# Side-chain swaps in a nanobody against a carrier domain-containing protein

The target is a carrier domain-containing protein, possibly just one domain of it.

Target sequence: MSKETFLANFLSVTDFQNPVEVTMDTLLKDLPEWDSLAALGVIIMFDTEYGQTITGDDLSKAKSVGDLYQMLRH

Starting nanobody, numbered sequentially rather than by an antibody scheme: EVQLVESGGGLVQAGGSLGLSCSASGLTVSRSNMGWYRQAPGKQREFVARIFRVGFIVYADTVKGRFTISRDNAKNTVYLQMNSLKPEDTAVYYCSSTSAADGKYWGQGTLVTVSS

This is the structural model for those sequences.
């Protein structure tokens, strides 16, 4: 599973109004527009793009975008 | 090449209804996450509604139950039906599109004025 594709999907579903550069090291709390709507977008992304159901509780344990990537089943 | 053109804005009395349209060209609505945002004078642009590529829909709490987003994939158009309008809904309304492949685009906006 490509890291580049994951980052592109992440940005598409969070739908931030202002451009932001995101890497695997980016902390979710440091994203200015990170909120409950962005988190919902990520949950939808796991289901629709990766066929994986995650919960809000699962998501709350992630600190970085890379932590989200590591949640993918291989 | 990508264009999002909003229409349907205007002046409406509080409690009234108004329907907005967003015609897209240079992108395919059914393959994009489509949304509506609004900006009132002196305020930051805020989220109103989104319809994800797969059809899932999300609304801002301030508009739930009053606004309905929809799309017509054959017409490549997204809609926002606004009911029970309040003066606080006065804003320029923007259509947006986002996809993993192409990033984010904005329309030029359409003004909605709700008078008391």
């Amino acid at each position: 599973m490509s890291k580049e594709t994951f980052l592109a999907n992440f940005l598409s579903v969070t739908d931030f109004q202002n451009p932001v550069e995101v890497t695997m090291d980016t902390l979710l709390k440091d994203l200015p527009e990170w909120d409950s709507l962005a988190a919902l977008g990520v949950i939808i992304m796991f289901d629709t793009e990766y066929g994986q159901t995650i919960t809000g509780d699962d998501l709350s344990k992630a600190k970085s975008v890379g932590d989200l990537y590591q949640m993918l089943r291989h | 090449e990508v264009q999002l053109v909003e229409s349907g804005g205007g002046l409406v009395q509080a409690g009234g209804s108004l329907g907005l349209s967003c015609s897209a060209s240079g992108l395919t609505v059914s393959r994009s996450n489509m949304g509506w945002y609004r900006q009132a004078p002196g305020k930051q642009r805020e989220f109103v509604a989104r319809i994800f590529r797969v059809g899932f829909i999300v609304y801002a709490d301030t508009v739930k139950g009053r606004f309905t987003i929809s799309r017509d994939n054959a017409k490549n158009t997204v809609y926002l039906q606004m009911n029970s309008l309040k003066p606080e809904d006065t804003a320029v309304y923007y259509c947006s599109s986002t996809s993993a492949a192409d990033g984010k685009y904005w329309g030029q906006g359409t003004l909605v004025t709700v008078s008391s």

All structures and binding outcomes here are computed predictions, with no experiment behind them.

1. On the matter of T98G, predicted binding suffers badly. In the starting binder, T98 in CDR3 rests against target S12 and hydrogen bonds to target D15. Glycine has no side chain to do either job and also loosens the backbone, which may be why the variant cannot be placed reliably on the target. The starting design remains the parent sequence, the one on which the next swap is made.

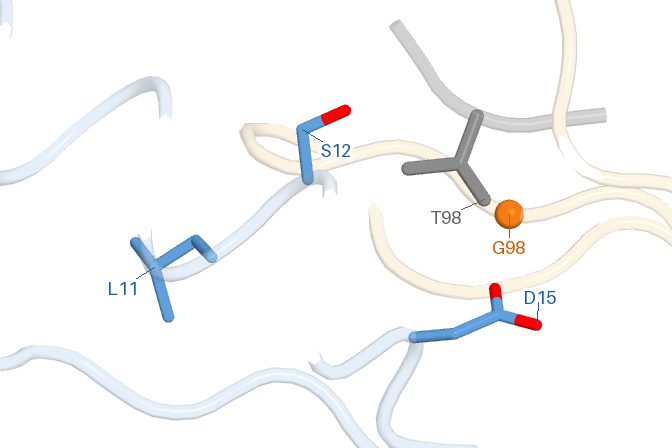
T98G beside target L11, S12 and D15, with the old side chain in gray, the new one in orange and target residues in blue. In every panel, a dashed line is a polar contact in that particular model; the discussion ignores those that don't recur across predictions.

2. If the binder is given I57L, it will likely bind the target about as well as before. Position 57 lies in CDR2, but neither isoleucine nor leucine keeps up a contact with the target, so this change of shape probably goes unfelt at the interface. The parent sequence keeps I57.

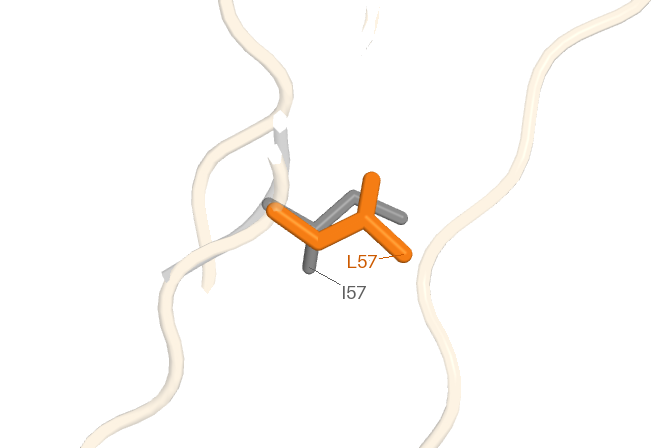
I57L, with no target residue near enough to be drawn.

3. Given F52Y, the model would expect improved binding. F52 in CDR2 lies against target V13, G41 and I44, a nonpolar patch on the helices. Tyrosine gives up G41 but stays on V13 and I44, and adds a hydrogen bond to the V13 backbone. Elsewhere, binder T98 now touches target D15 without hydrogen bonding to it. The gain plausibly comes from keeping the ring while offering the target backbone a polar partner. F52Y enters the parent sequence.

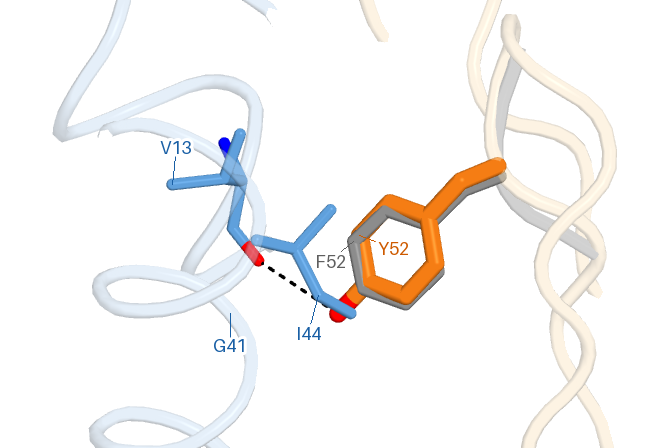
F52Y with target V13, G41 and I44.

4. Summary for A100R: a predicted setback. A100 in CDR3 sits against target helix residues A8 and N9. Arginine keeps A8 and reaches target T5, but leaves N9. Binder N33 and T98 gain hydrogen bonds to target S12 and D15 respectively, while binder V58 loses touch with target L37. A long, charged side chain seems to suit this spot less well than a methyl group, and the swap is dropped.

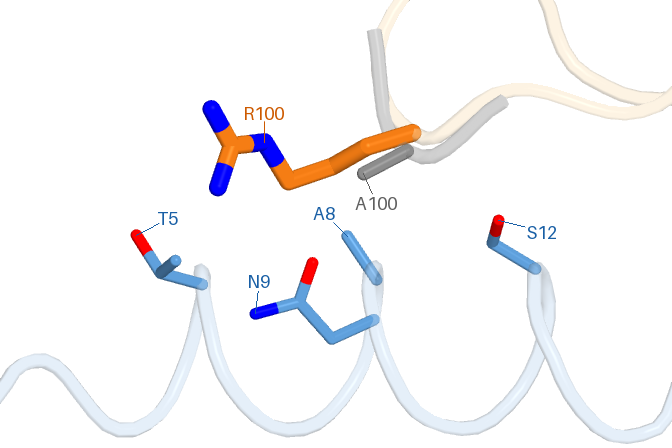
A100R with target T5, A8, N9 and S12.

5. Here's what Y52I does to this binder: it sharply lowers predicted affinity. The swap removes the ring that covers target V13 and I44, along with the hydrogen bond to the V13 backbone, and no dependable bound arrangement emerges. Isoleucine is nonpolar but shorter and branched near the backbone, so hydrophobicity alone is apparently not enough here. Y52 stays.

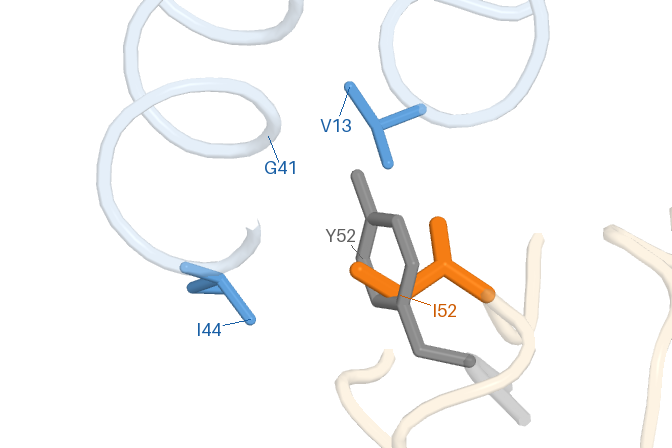
Y52I with target V13, G41 and I44.

6. Against the target, the A100V variant is predicted to perform worse than the parent sequence. Valine touches target A8 and N9 just as alanine does, and the hydrogen bonds gained by binder N33 and T98 in round 4 appear again. The contacts do not explain the decline, though the extra bulk may sit awkwardly against the helix. Alanine is retained.

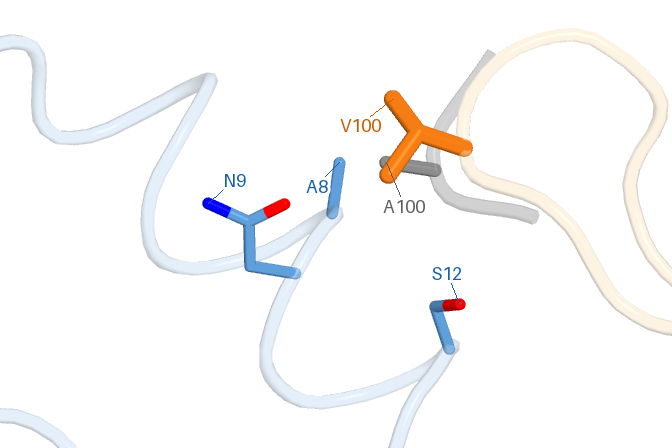
A100V with target A8, N9 and S12.

7. On the matter of A100Y, modelled binding suffers greatly. Tyrosine still meets target A8 and N9, and the shifts elsewhere match round 4, including the loss of contact between binder V58 and target L37. The large ring finds no new partner and may instead hinder the loop's close approach. The parent sequence is unchanged.

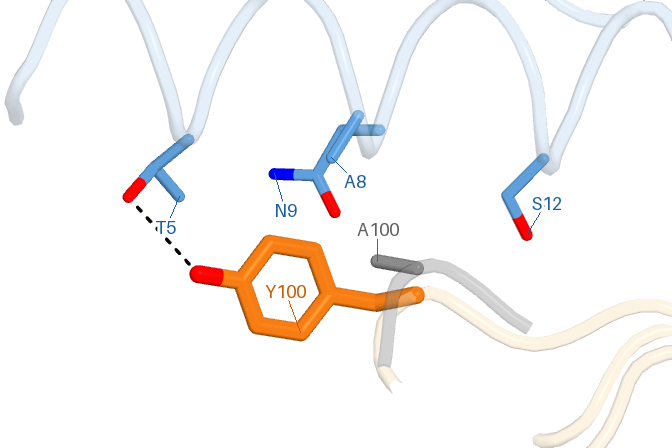
A100Y with target T5, A8, N9 and S12.

8. If the binder is given S99A, it will likely bind the target far worse. This CDR3 residue only grazes target S12, whether as serine or alanine, so its own contacts do not account for the drop. Its neighbor A100 loses contact with target N9, although binder N33 and T98 again gain hydrogen bonds. Perhaps the serine hydroxyl helps hold the loop in shape, which would let it matter without gripping the target. S99 is kept.

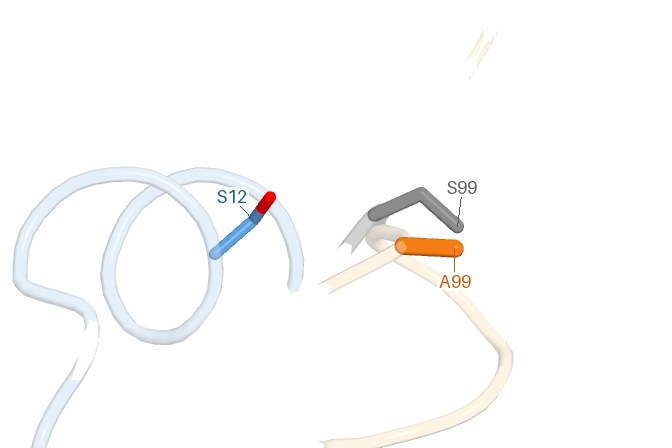
S99A with target S12.

9. Given A100N, the model would expect diminished binding. Asparagine stays against target A8 and replaces alanine's close packing on target N9 with a hydrogen bond. A polar group must shed water to make such a bond, so the exchange need not pay. Like the other replacements at this position, asparagine is also larger than alanine, which suggests limited room. The swap is discarded.

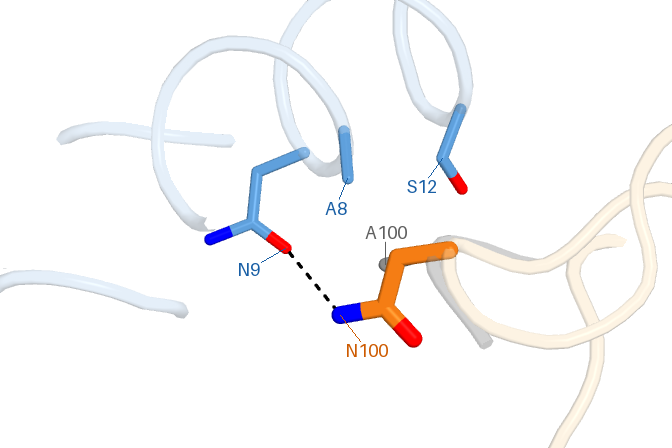
A100N with target A8, N9 and S12.

10. Summary for S96N: a roughly neutral change in predicted binding. S96, at the base of CDR3, only brushes target D15, whereas the longer asparagine hydrogen bonds to it. Binder Y37 also settles against D15, and binder T98 gains a hydrogen bond to the target S12 backbone. However, binder V58 loses target L37 and binder K104 loses target F16. Gains and losses may cancel, and the parent sequence keeps S96.

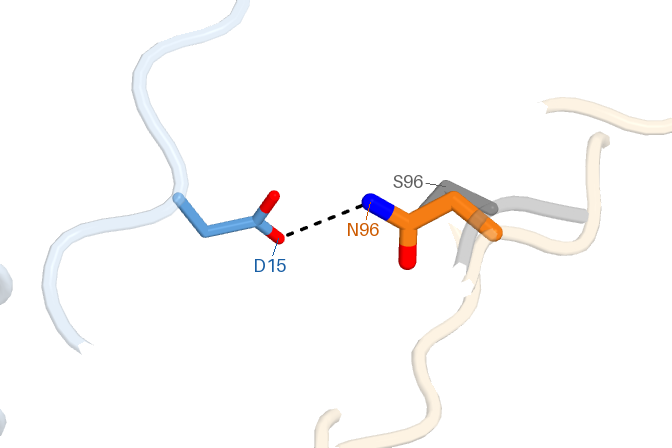
S96N with target D15.

11. Here's what K104N does to this binder: it greatly lowers expected affinity. K104 in CDR3 forms a salt bridge with target D15 and leans on target F16, both in a loop. Lysine suits this pair because it carries a positive charge at the end of a long hydrocarbon stem. Short, neutral asparagine offers neither feature, which probably explains why no convincing complex is found. K104 remains.

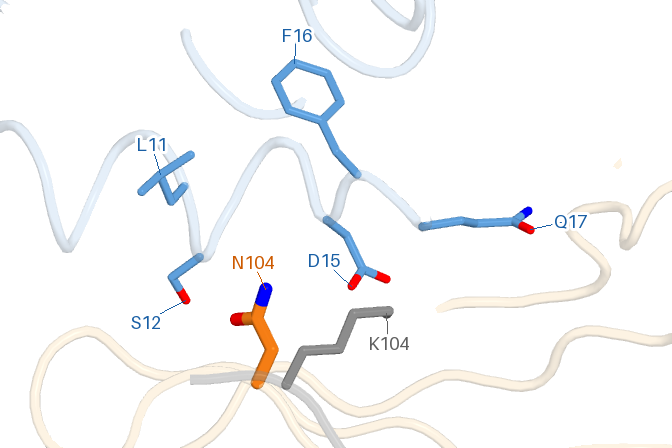
K104N with target L11, S12, D15, F16 and Q17.

12. Against the target, the F56I variant is predicted to perform better than the parent sequence. At this CDR2 position, both phenylalanine and isoleucine press on target I44, and the only other change is that binder V58 loses target L37. The contacts leave the gain unexplained, though a compact aliphatic side chain may nest more comfortably against the helix. F56I is carried forward alongside F52Y.

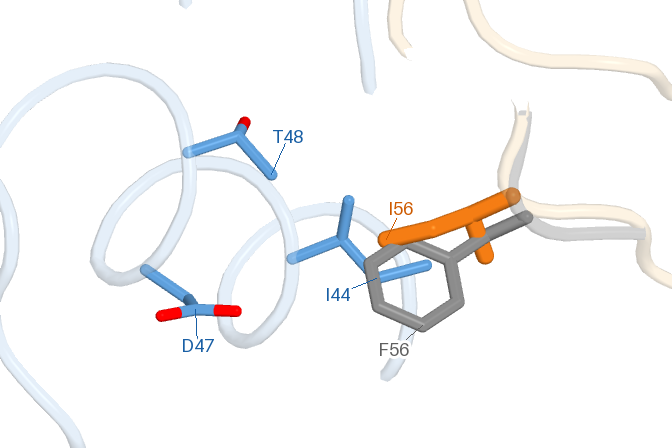
F56I with target I44, D47 and T48.

13. On the matter of T98S, computed binding improves. In the parent sequence, T98 lies against target S12 and D15. Serine lets go of D15, stays against S12 and hydrogen bonds to the S12 backbone. Removing threonine's methyl group may let the hydroxyl find a better angle, whereas glycine in round 1 removes the hydroxyl as well. T98S joins the parent sequence.

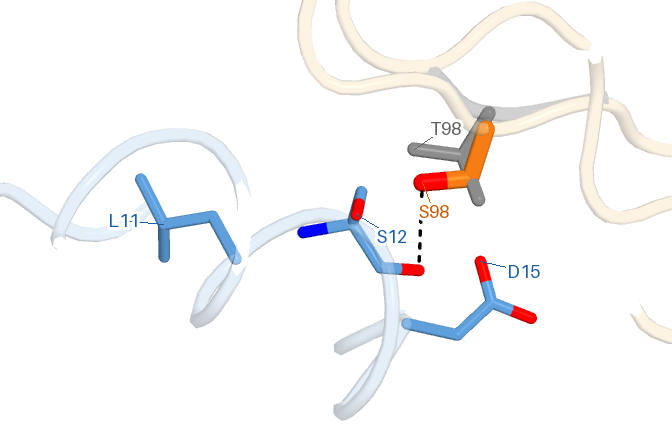
T98S with target L11, S12 and D15.

14. If the binder is given Y52E, it will likely bind the target much worse. In the current parent sequence, Y52 covers target V13 and I44, though its backbone hydrogen bond from round 3 is no longer seen. With glutamate, the binder has no trustworthy docked position. The likely reason is that the swap both removes the ring and brings a negative charge to a nonpolar patch. Tyrosine is retained.

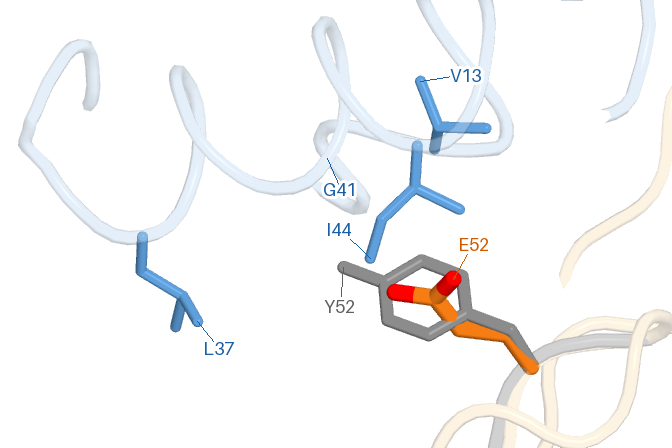
Y52E laid onto the parent sequence's pose, with target V13, L37, G41 and I44.

15. Given S98Y, the model would expect severely diminished binding. Tyrosine spreads across target L11, S12 and D15, but gives up serine's hydrogen bond to the S12 backbone, and binder K104 comes away from target F16. The ring probably crowds this part of the interface, so touching more of the target does not amount to a better fit. S98 stays.

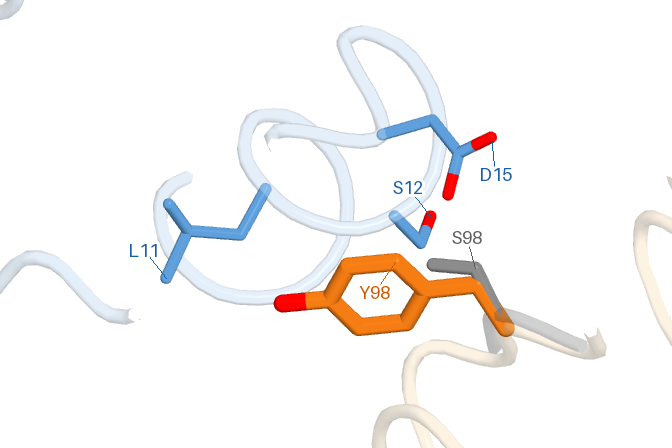
S98Y with target L11, S12 and D15.

16. Summary for Y52M: a setback for predicted binding. Methionine reaches target V13 and I44 as tyrosine does, so the contacts alone do not separate the two. Its long nonpolar chain may partly stand in for the ring, which would fit a milder penalty than with isoleucine or glutamate, but it lacks a rigid, flat face. The swap is not adopted.

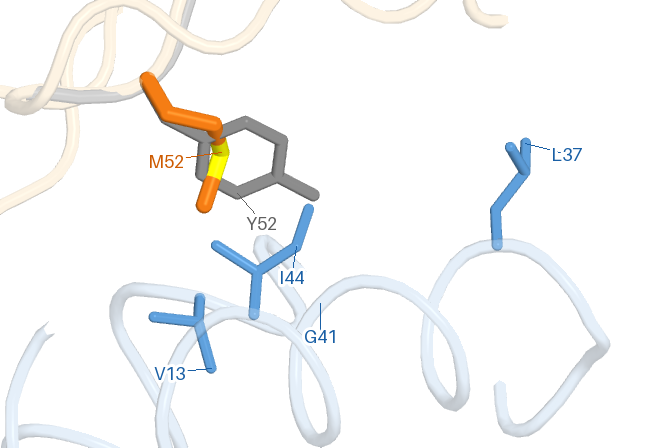
Y52M with target V13, L37, G41 and I44.

The best design overall is F52Y+F56I+T98S. It is predicted to bind far better than the starting nanobody, and its interface is modelled with confidence.

Final sequence: EVQLVESGGGLVQAGGSLGLSCSASGLTVSRSNMGWYRQAPGKQREFVARIYRVGIIVYADTVKGRFTISRDNAKNTVYLQMNSLKPEDTAVYYCSSSSAADGKYWGQGTLVTVSS

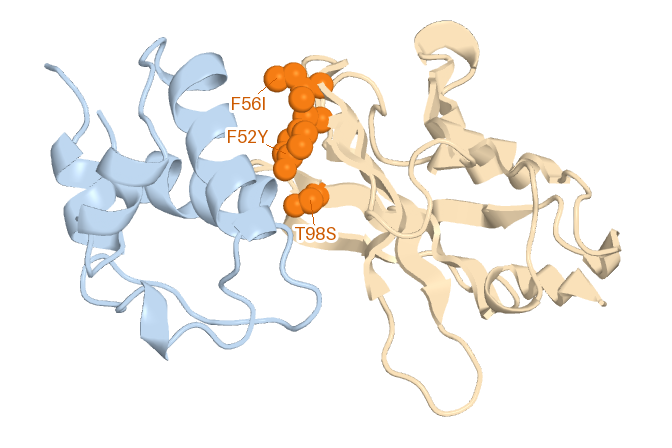
The whole final complex, with the target in pale blue, the binder in pale orange and the side chains of F52Y+F56I+T98S as orange spheres.

On the target's nonpolar helical patch, the predictions favor an aromatic ring at binder position 52, preferably tyrosine, over target V13 and I44. Beside it, they prefer isoleucine to phenylalanine at position 56. In CDR3, they favor a small hydroxyl side chain at 98 for target S12, serine at 99, alanine at 100 against target A8 and N9, and the long, positive lysine at 104 for target D15 and F16.

Other binder residues support the modelled interface but are untested by swaps. Y37, R45, R50 and W106 hold the target loop at D15 and Q17, N33 hydrogen bonds to the target S12 backbone, and R53 forms a salt bridge with target E49. Binder F47, V54 and V58 cover target L37, T48 and L40 respectively.

The changes to avoid, according to the predictions, are losing the ring at binder position 52, placing glycine or a bulky ring at 98, removing the hydroxyl at 99, enlarging 100, and trading the lysine at 104 for a short, neutral side chain.